# Side-chain replacements in a nanobody against a DUF86 domain-containing protein

Target, a DUF86 domain-containing protein: MKSRLGDKVRLLHIKEAIIEVLSYVDGVNFEAFEANSMIYNASIRQLEVIGEASNRLSEELRKQYPNIPWRQIVGLRNMLIHEYFGVDINIVWDVIRNELPPLLITINEMIDLLEEE

Starting nanobody, numbered sequentially along the chain: QVQLQESGGGLVQPGSSLRLSCAASGFMFDFRAMHWVRQAPGKGPEWVSIISIDGDKINYATSVKGRFSISRDNPSKTLYLQMNSLRPEDSAVYYCARSAKYNGLTPSVDAVDYRGQGTQVTVSS

Here is the predicted structure of the unmutated complex.
Amino acid sequence: MKSRLGDKVRLLHIKEAIIEVLSYVDGVNFEAFEANSMIYNASIRQLEVIGEASNRLSEELRKQYPNIPWRQIVGLRNMLIHEYFGVDINIVWDVIRNELPPLLITINEMIDLLEEE
Amino acid sequence: QVQLQESGGGLVQPGSSLRLSCAASGFMFDFRAMHWVRQAPGKGPEWVSIISIDGDKINYATSVKGRFSISRDNPSKTLYLQMNSLRPEDSAVYYCARSAKYNGLTPSVDAVDYRGQGTQVTVSS
Repeated sequence: MKSRLGDKVRLLHIKEAIIEVLSYVDGVNFEAFEANSMIYNASIRQLEVIGEASNRLSEELRKQYPNIPWRQIVGLRNMLIHEYFGVDINIVWDVIRNELPPLLITINEMIDLLEEE
Repeated sequence: QVQLQESGGGLVQPGSSLRLSCAASGFMFDFRAMHWVRQAPGKGPEWVSIISIDGDKINYATSVKGRFSISRDNPSKTLYLQMNSLRPEDSAVYYCARSAKYNGLTPSVDAVDYRGQGTQVTVSS
């Protein structure tokens, strides 16, 4: 059985990846994001990191947070990687702007709960 | 940009059926539980129904249970509401709405963060 300590390291990795991608888009509007392949490719890479780290969380921990769409978060990596051409930049932008901030809040709550135990 | 566009409303007689559709774009549809909300003239918004991201958990307001059926098609990013046995009190603008908390299933108008422009349903004899 995975230890709670191992889950904490993985949660910290998710947290750091979220903060990194949010920093990439700080002060960036959608038009600039769409026009800058370095920004959106770096952003896609961080989304891959989030998905991979989420995949490594224990099943026990994920069951405690059933409102988080864990399967879809893990599968996001596969969608972004397998989109050879014509990745929908609007969806990448929406994930960064609308999905990552509430996820970060929940990730911080999870980390805090593990520290209390 | 988050976009929700409802269609399928109309003027019908009591006892009729209508099927509403909602096309979603600009967000991860698969990440969000989805709601229908309605608002009659001069009244506050009323929560109607919710469906989970996989469609396996569904709830309805008591006023519509047994008559309305919510469904979703994640590949086409489309939400549906099948309305049967329509009554004059069902007359309202119907809104497609997105849960603010991923697959959160709170049956309340306060649990949504975006809604569409709405589609008018009018049931009159």

All structures and binding outcomes below are computed predictions, not laboratory measurements.

## Design 1: Y102W

Tryptophan replaces Y102 in the binder's CDR3. The tyrosine lies against target I68, P69, E99, P102 and L103, and hydrogen-bonds to the backbone of E99 and L103. The new binder is predicted to bind far more avidly than the starting nanobody and becomes the current lead.

W102 keeps the contacts with target I68, P69, P102 and L103 and forms a hydrogen bond to E99. In CDR2, binder I53 now touches target Q72, and binder D54 hydrogen-bonds to it. The larger indole probably covers this nonpolar patch more fully while still supplying a hydrogen-bond donor.

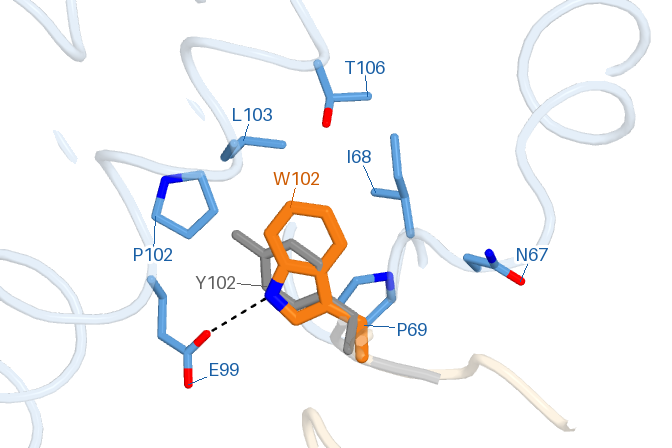
Y102W, with the old side chain in gray, the new one in orange, and target residues including I68, P69, E99, P102 and L103 in blue. Dashes in these pictures mark polar contacts in a single prediction; the discussion ignores those that don't recur across predictions.

## Design 2: F31I

Binder F31, in CDR1, rests on target P69, Q72, L76 and E99, and here becomes isoleucine. Checked in silico, the replacement looks like a large downgrade, so the current lead stands.

No reliable bound arrangement emerges. Isoleucine is also hydrophobic, which suggests that the site needs the reach and flat face of the ring.

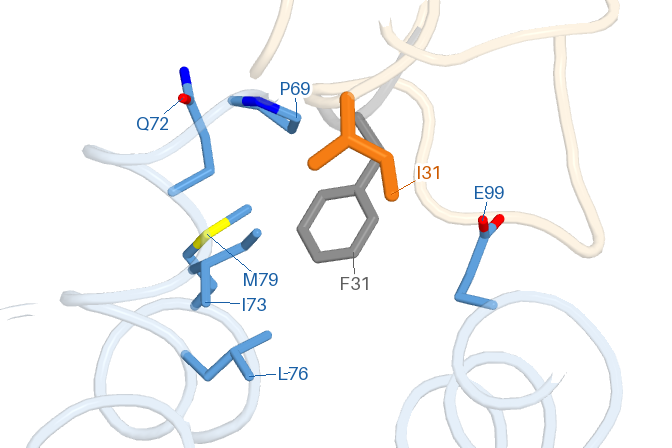
F31I with target P69, Q72, I73, L76, M79 and E99.

## Design 3: F31K

Lysine now replaces the same ring, which spans target P69, Q72, L76 and E99. Predicted binding is much looser than the current lead's, and F31 stays.

The binder again cannot be placed with confidence. Lysine might in principle pair with target E99, but like isoleucine it presumably cannot reproduce aromatic packing.

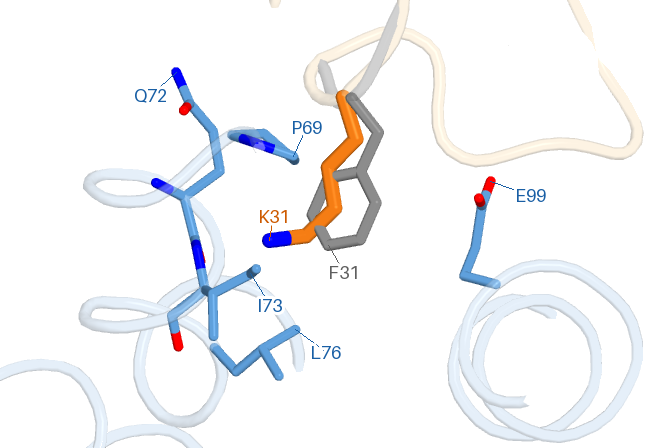
F31K laid onto the earlier design's pose, beside target P69, Q72, I73, L76 and E99.

## Design 4: G104D

Aspartate replaces CDR3 residue G104, which only grazes target N67. The replacement seems to enhance predicted affinity, and this design becomes the current lead.

D104 also only grazes N67, so the contacts do not explain the gain. One possibility is that exchanging a flexible glycine steadies the loop.

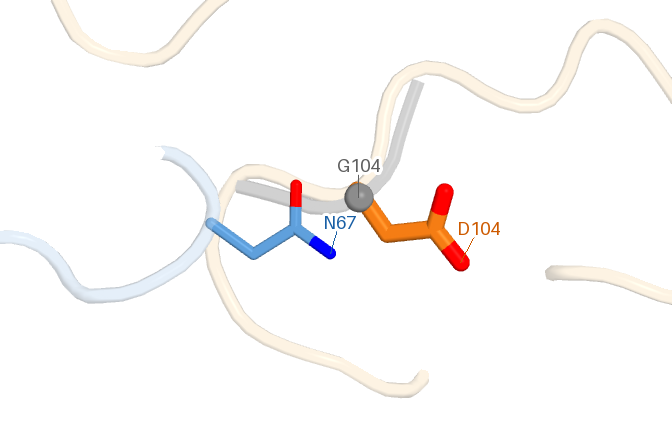
G104D beside target N67.

## Design 5: N103D

Binder N103, in CDR3, leans on target loop residue N67, and their backbones share a hydrogen bond. With aspartate here, the binder is expected to bind far less avidly than the current lead, which is retained.

Both contacts survive, leaving the loss unexplained. Aspartate has nearly the shape of asparagine, so the cost may lie in losing the amide or in placing a second negative charge beside binder D104.

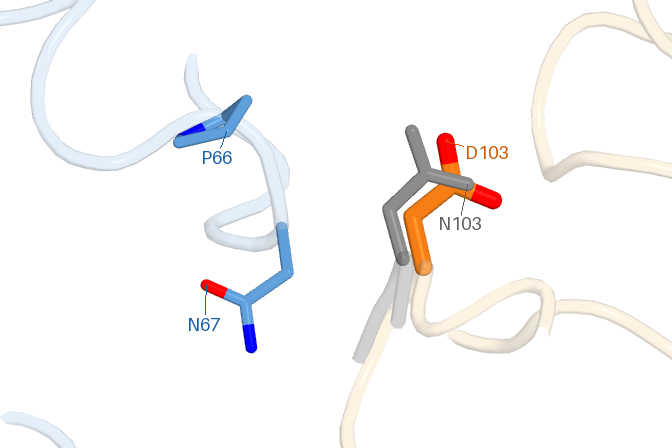
N103D with target P66 and N67.

## Design 6: W102R

Arginine replaces binder W102, which covers target I68, P69, P102 and L103 and hydrogen-bonds to E99. In silico this looks like a severe downgrade, and the tryptophan is kept.

The modelled complex is too uncertain to assign contacts. Arginine can donate hydrogen bonds, but its charged, flexible side chain is probably a poor match for two prolines, an isoleucine and a leucine.

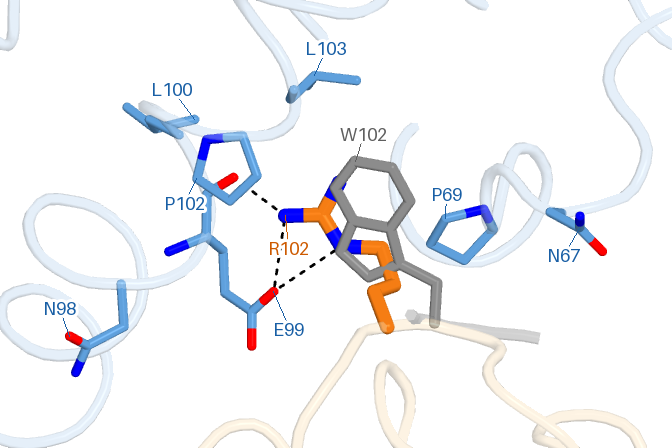
W102R among target residues including P69, E99, P102 and L103.

## Design 7: G26K

CDR1 residue G26, in marginal contact with target I91 and D94, becomes lysine. Computed binding is about on par with the current lead, and the replacement is not carried forward.

K26 makes the same marginal contacts, with no salt bridge to target D94. Its charged end may simply remain in solvent.

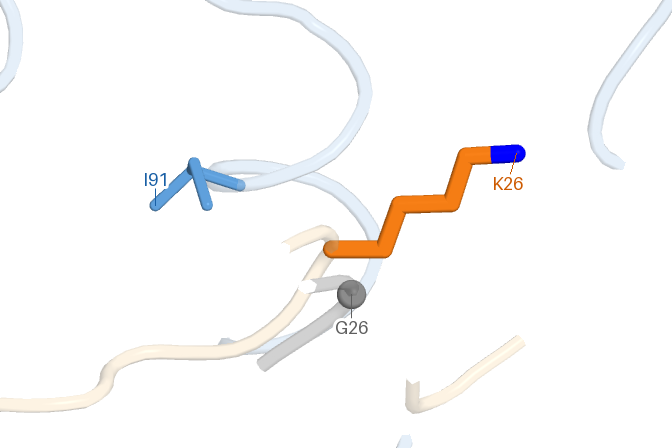
G26K near target I91.

## Design 8: M28D

Binder M28, in CDR1, nestles against M79, I91 and V95 on the target's helices. Aspartate here seems to diminish predicted affinity greatly, so the current lead is unchanged.

The prediction offers no dependable binding pose. A short carboxylate would likely give up the hydrophobic contacts and be costly to strip of water among three nonpolar side chains.

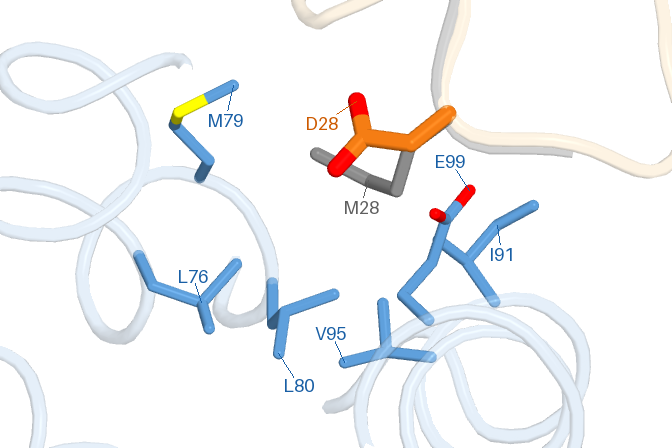
M28D laid onto the earlier design's pose, with target residues including M79, I91 and V95.

## Design 9: D30H

Histidine replaces CDR1 residue D30, which sits against target M79. This binder is predicted to bind less avidly than the current lead and is set aside.

H30 loses the M79 contact and merely brushes target Q72. The bulkier ring may not fit where the aspartate lies.

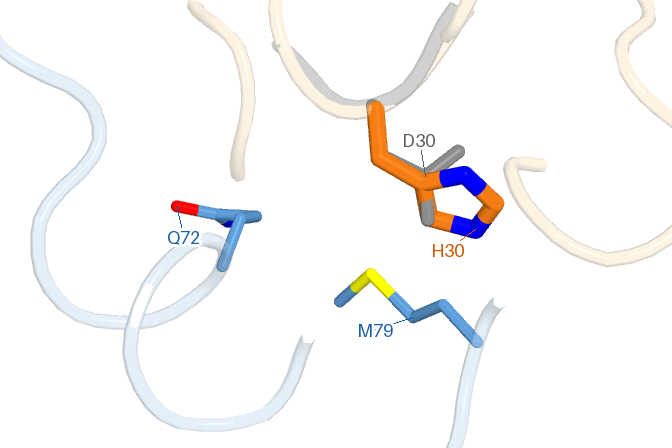
D30H with target Q72 and M79.

## Design 10: F27K

Binder F27, in CDR1, has only glancing contact with target I91 and D94, and is replaced by lysine. The computed result looks like a major downgrade from the current lead, so F27 remains.

No confident placement is found, and such light contacts hardly account for that. An aromatic residue here often packs into an antibody's own fold, so F27 may hold CDR1 in shape for its neighbors.

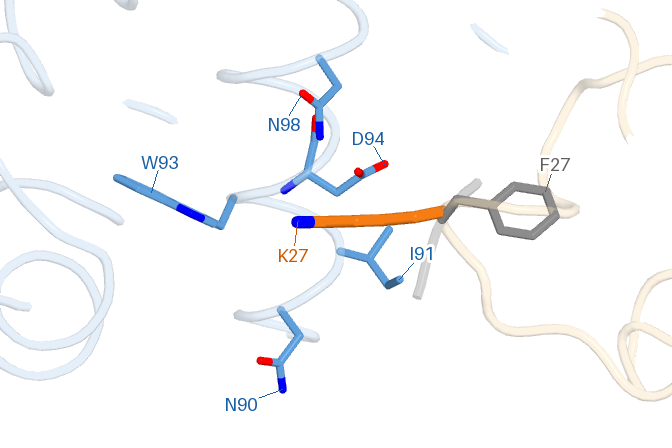
F27K laid onto the earlier design's pose, near target N90, I91, W93, D94 and N98.

## Design 11: R32S

Serine replaces CDR1 residue R32, which forms a salt bridge with target E99. Modelled binding is far looser than that of the current lead, and the arginine stays.

The bound geometry becomes uncertain. Serine is short and uncharged, so loss of the salt bridge is the likely cause.

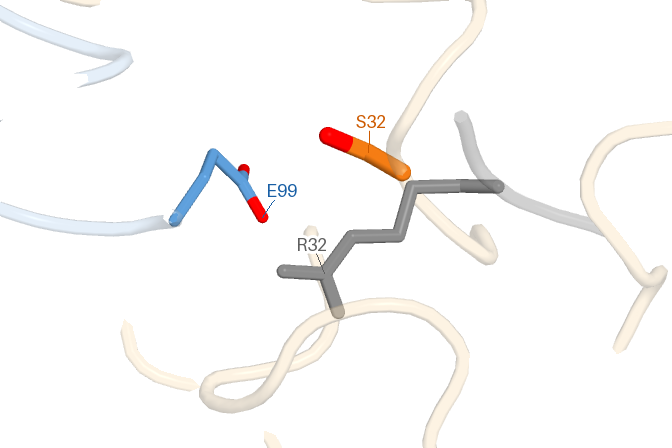
R32S beside target E99.

## Design 12: M28R

Arginine replaces binder M28, the partner of target M79, I91 and V95. Predicted affinity seems to fall relative to the current lead, and methionine is retained.

R28 still meets target I91 and V95 but not M79. Binder D30 shifts from target M79 to Q72, and binder F31 loses target L76. The patch appears to disfavor either charge, although arginine's long hydrocarbon stem may explain why it costs less than aspartate.

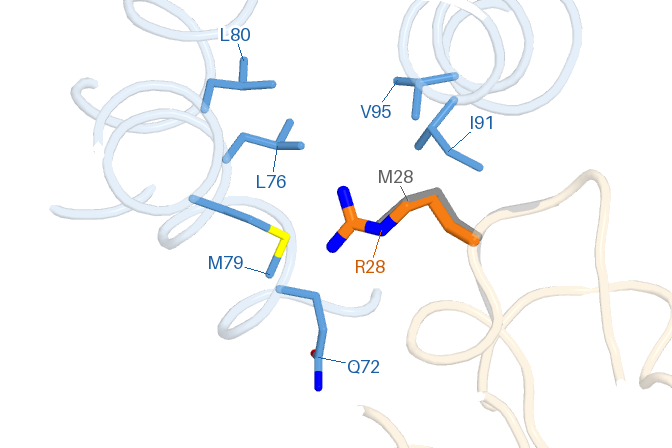
M28R with target Q72, L76, M79, L80, I91 and V95.

## Design 13: W102F

Phenylalanine replaces binder W102, which combines packing on target I68, P69, P102 and L103 with a hydrogen bond to E99. The binder is expected to bind much less avidly than the current lead, which stands.

F102 touches all five residues but makes no hydrogen bond, and binder I53 loses contact with target Q72. Aromatic character alone seems insufficient; the indole's size and its NH group may both matter.

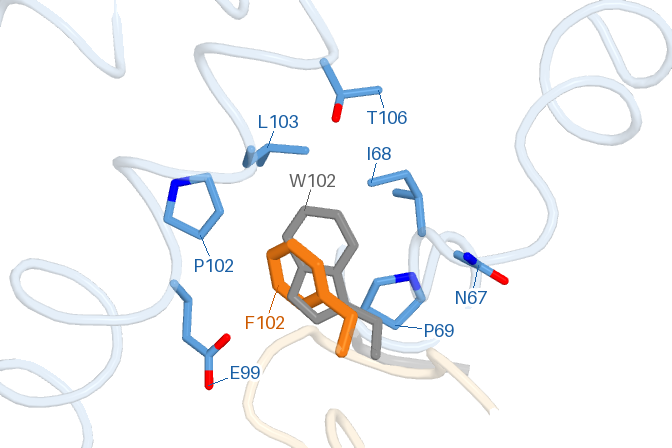
W102F among target residues including I68, P69, E99, P102 and L103.

## Design 14: G26L

Leucine replaces binder G26, which scarcely reaches target I91 and D94. Checked in silico, it looks like an upgrade, and this design becomes the current lead.

L26 settles against target N90, and binder M28 gains a backbone hydrogen bond to target D94. Since lysine makes no evident difference here, the benefit probably comes from leucine's compact nonpolar bulk rather than from removing glycine.

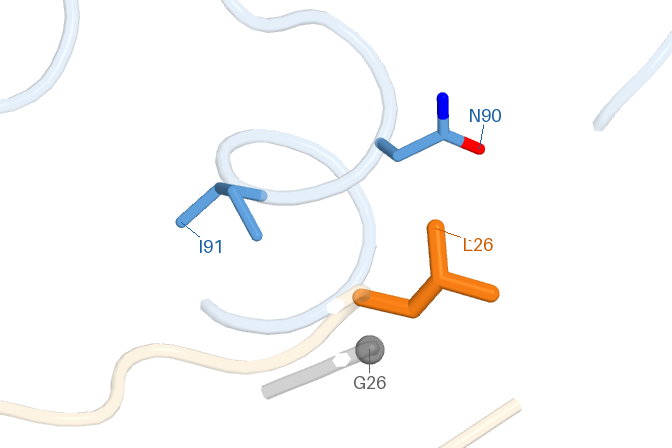
G26L with target N90 and I91.

## Design 15: N103T

Threonine replaces binder N103, which packs against target N67 and pairs with it backbone to backbone. Predicted binding is looser than the current lead's, so asparagine is kept.

T103 still touches N67 and hydrogen-bonds to its backbone, but the bond no longer joins the two main chains. Threonine's branch close to the backbone may disturb their alignment.

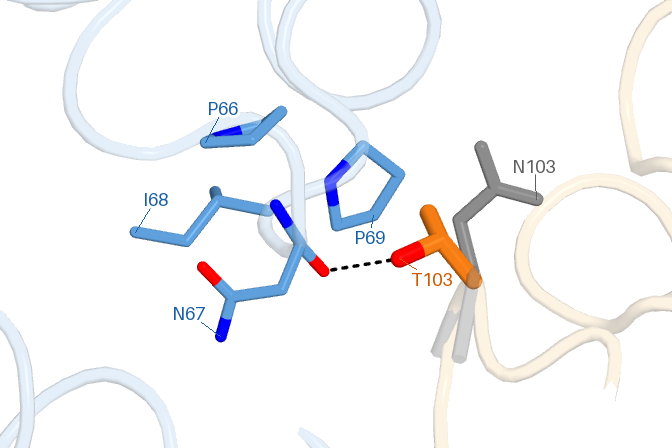
N103T with target P66, N67, I68 and P69.

## Design 16: N103Y

The same asparagine, with its packing and backbone bond to target N67, now becomes tyrosine. This seems to diminish predicted affinity sharply, and the current lead holds.

Y103 lies against N67 without a hydrogen bond. The large ring plausibly pushes the backbones apart. That bond cannot be the whole requirement, however, because aspartate keeps it and also fares badly.

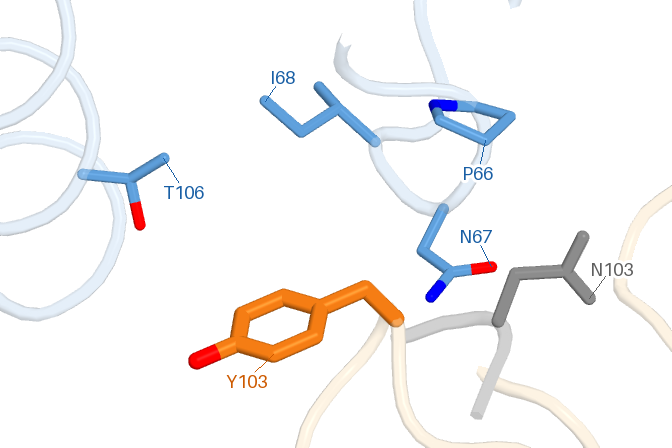
N103Y with target P66, N67, I68 and T106.

## Design 17: W102H

Histidine replaces binder W102, which in the current lead contacts target N67, I68, P69, P102 and L103 and hydrogen-bonds to E99. The binder is predicted to bind far less avidly, and the replacement is dropped.

H102 keeps a hydrogen bond to target E99, but its packing shrinks to P69 and L103. Together with the tyrosine, phenylalanine and arginine variants, this suggests that the site favors a broad nonpolar ring and that a donor cannot make up for lost surface.

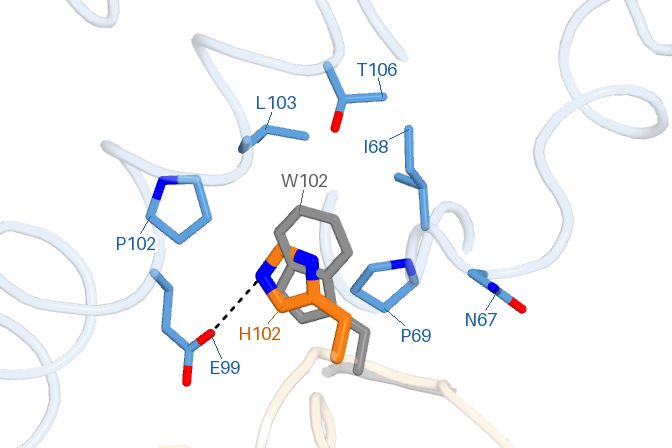
W102H among target residues including N67, I68, P69, E99, P102 and L103.

## The design with G26L, Y102W and G104D

The best design overall carries these three replacements and is predicted to bind far better than the starting nanobody, with a confidently modelled interface.

Final sequence: QVQLQESGGGLVQPGSSLRLSCAASLFMFDFRAMHWVRQAPGKGPEWVSIISIDGDKINYATSVKGRFSISRDNPSKTLYLQMNSLRPEDSAVYYCARSAKWNDLTPSVDAVDYRGQGTQVTVSS

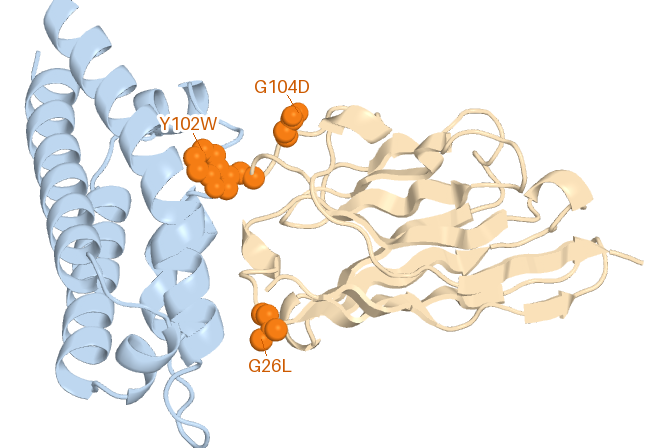
The whole final complex, with the target in pale blue, the binder in pale orange, and the side chains from G26L, Y102W and G104D as orange spheres.

## What this target wants from a binder

In CDR3, the predictions favor tryptophan at binder position 102, covering the target's I68, P69, P102 and L103 and hydrogen-bonding to E99. Beside it they favor asparagine at 103, with its backbone paired to target N67, and aspartate over glycine at 104, for reasons the contacts do not reveal.

In CDR1, they favor an uncharged, hydrophobic methionine at 28 for target M79, I91 and V95, an aromatic ring at 31 for the surface from P69 to L76, and arginine at 32 for the salt bridge to E99. Leucine at 26 adds packing against target N90, and aspartate suits 30 better than histidine. In CDR2, I53 and D54 contact target P69, R71 and Q72 between them, but no replacement tests their importance.

The predictions argue against smaller rings or arginine at binder position 102, charges at 28 or 31, removal of the salt bridge, and even conservative changes at 103. They also favor keeping binder F27, which makes little contact with the target but may support the loop that does.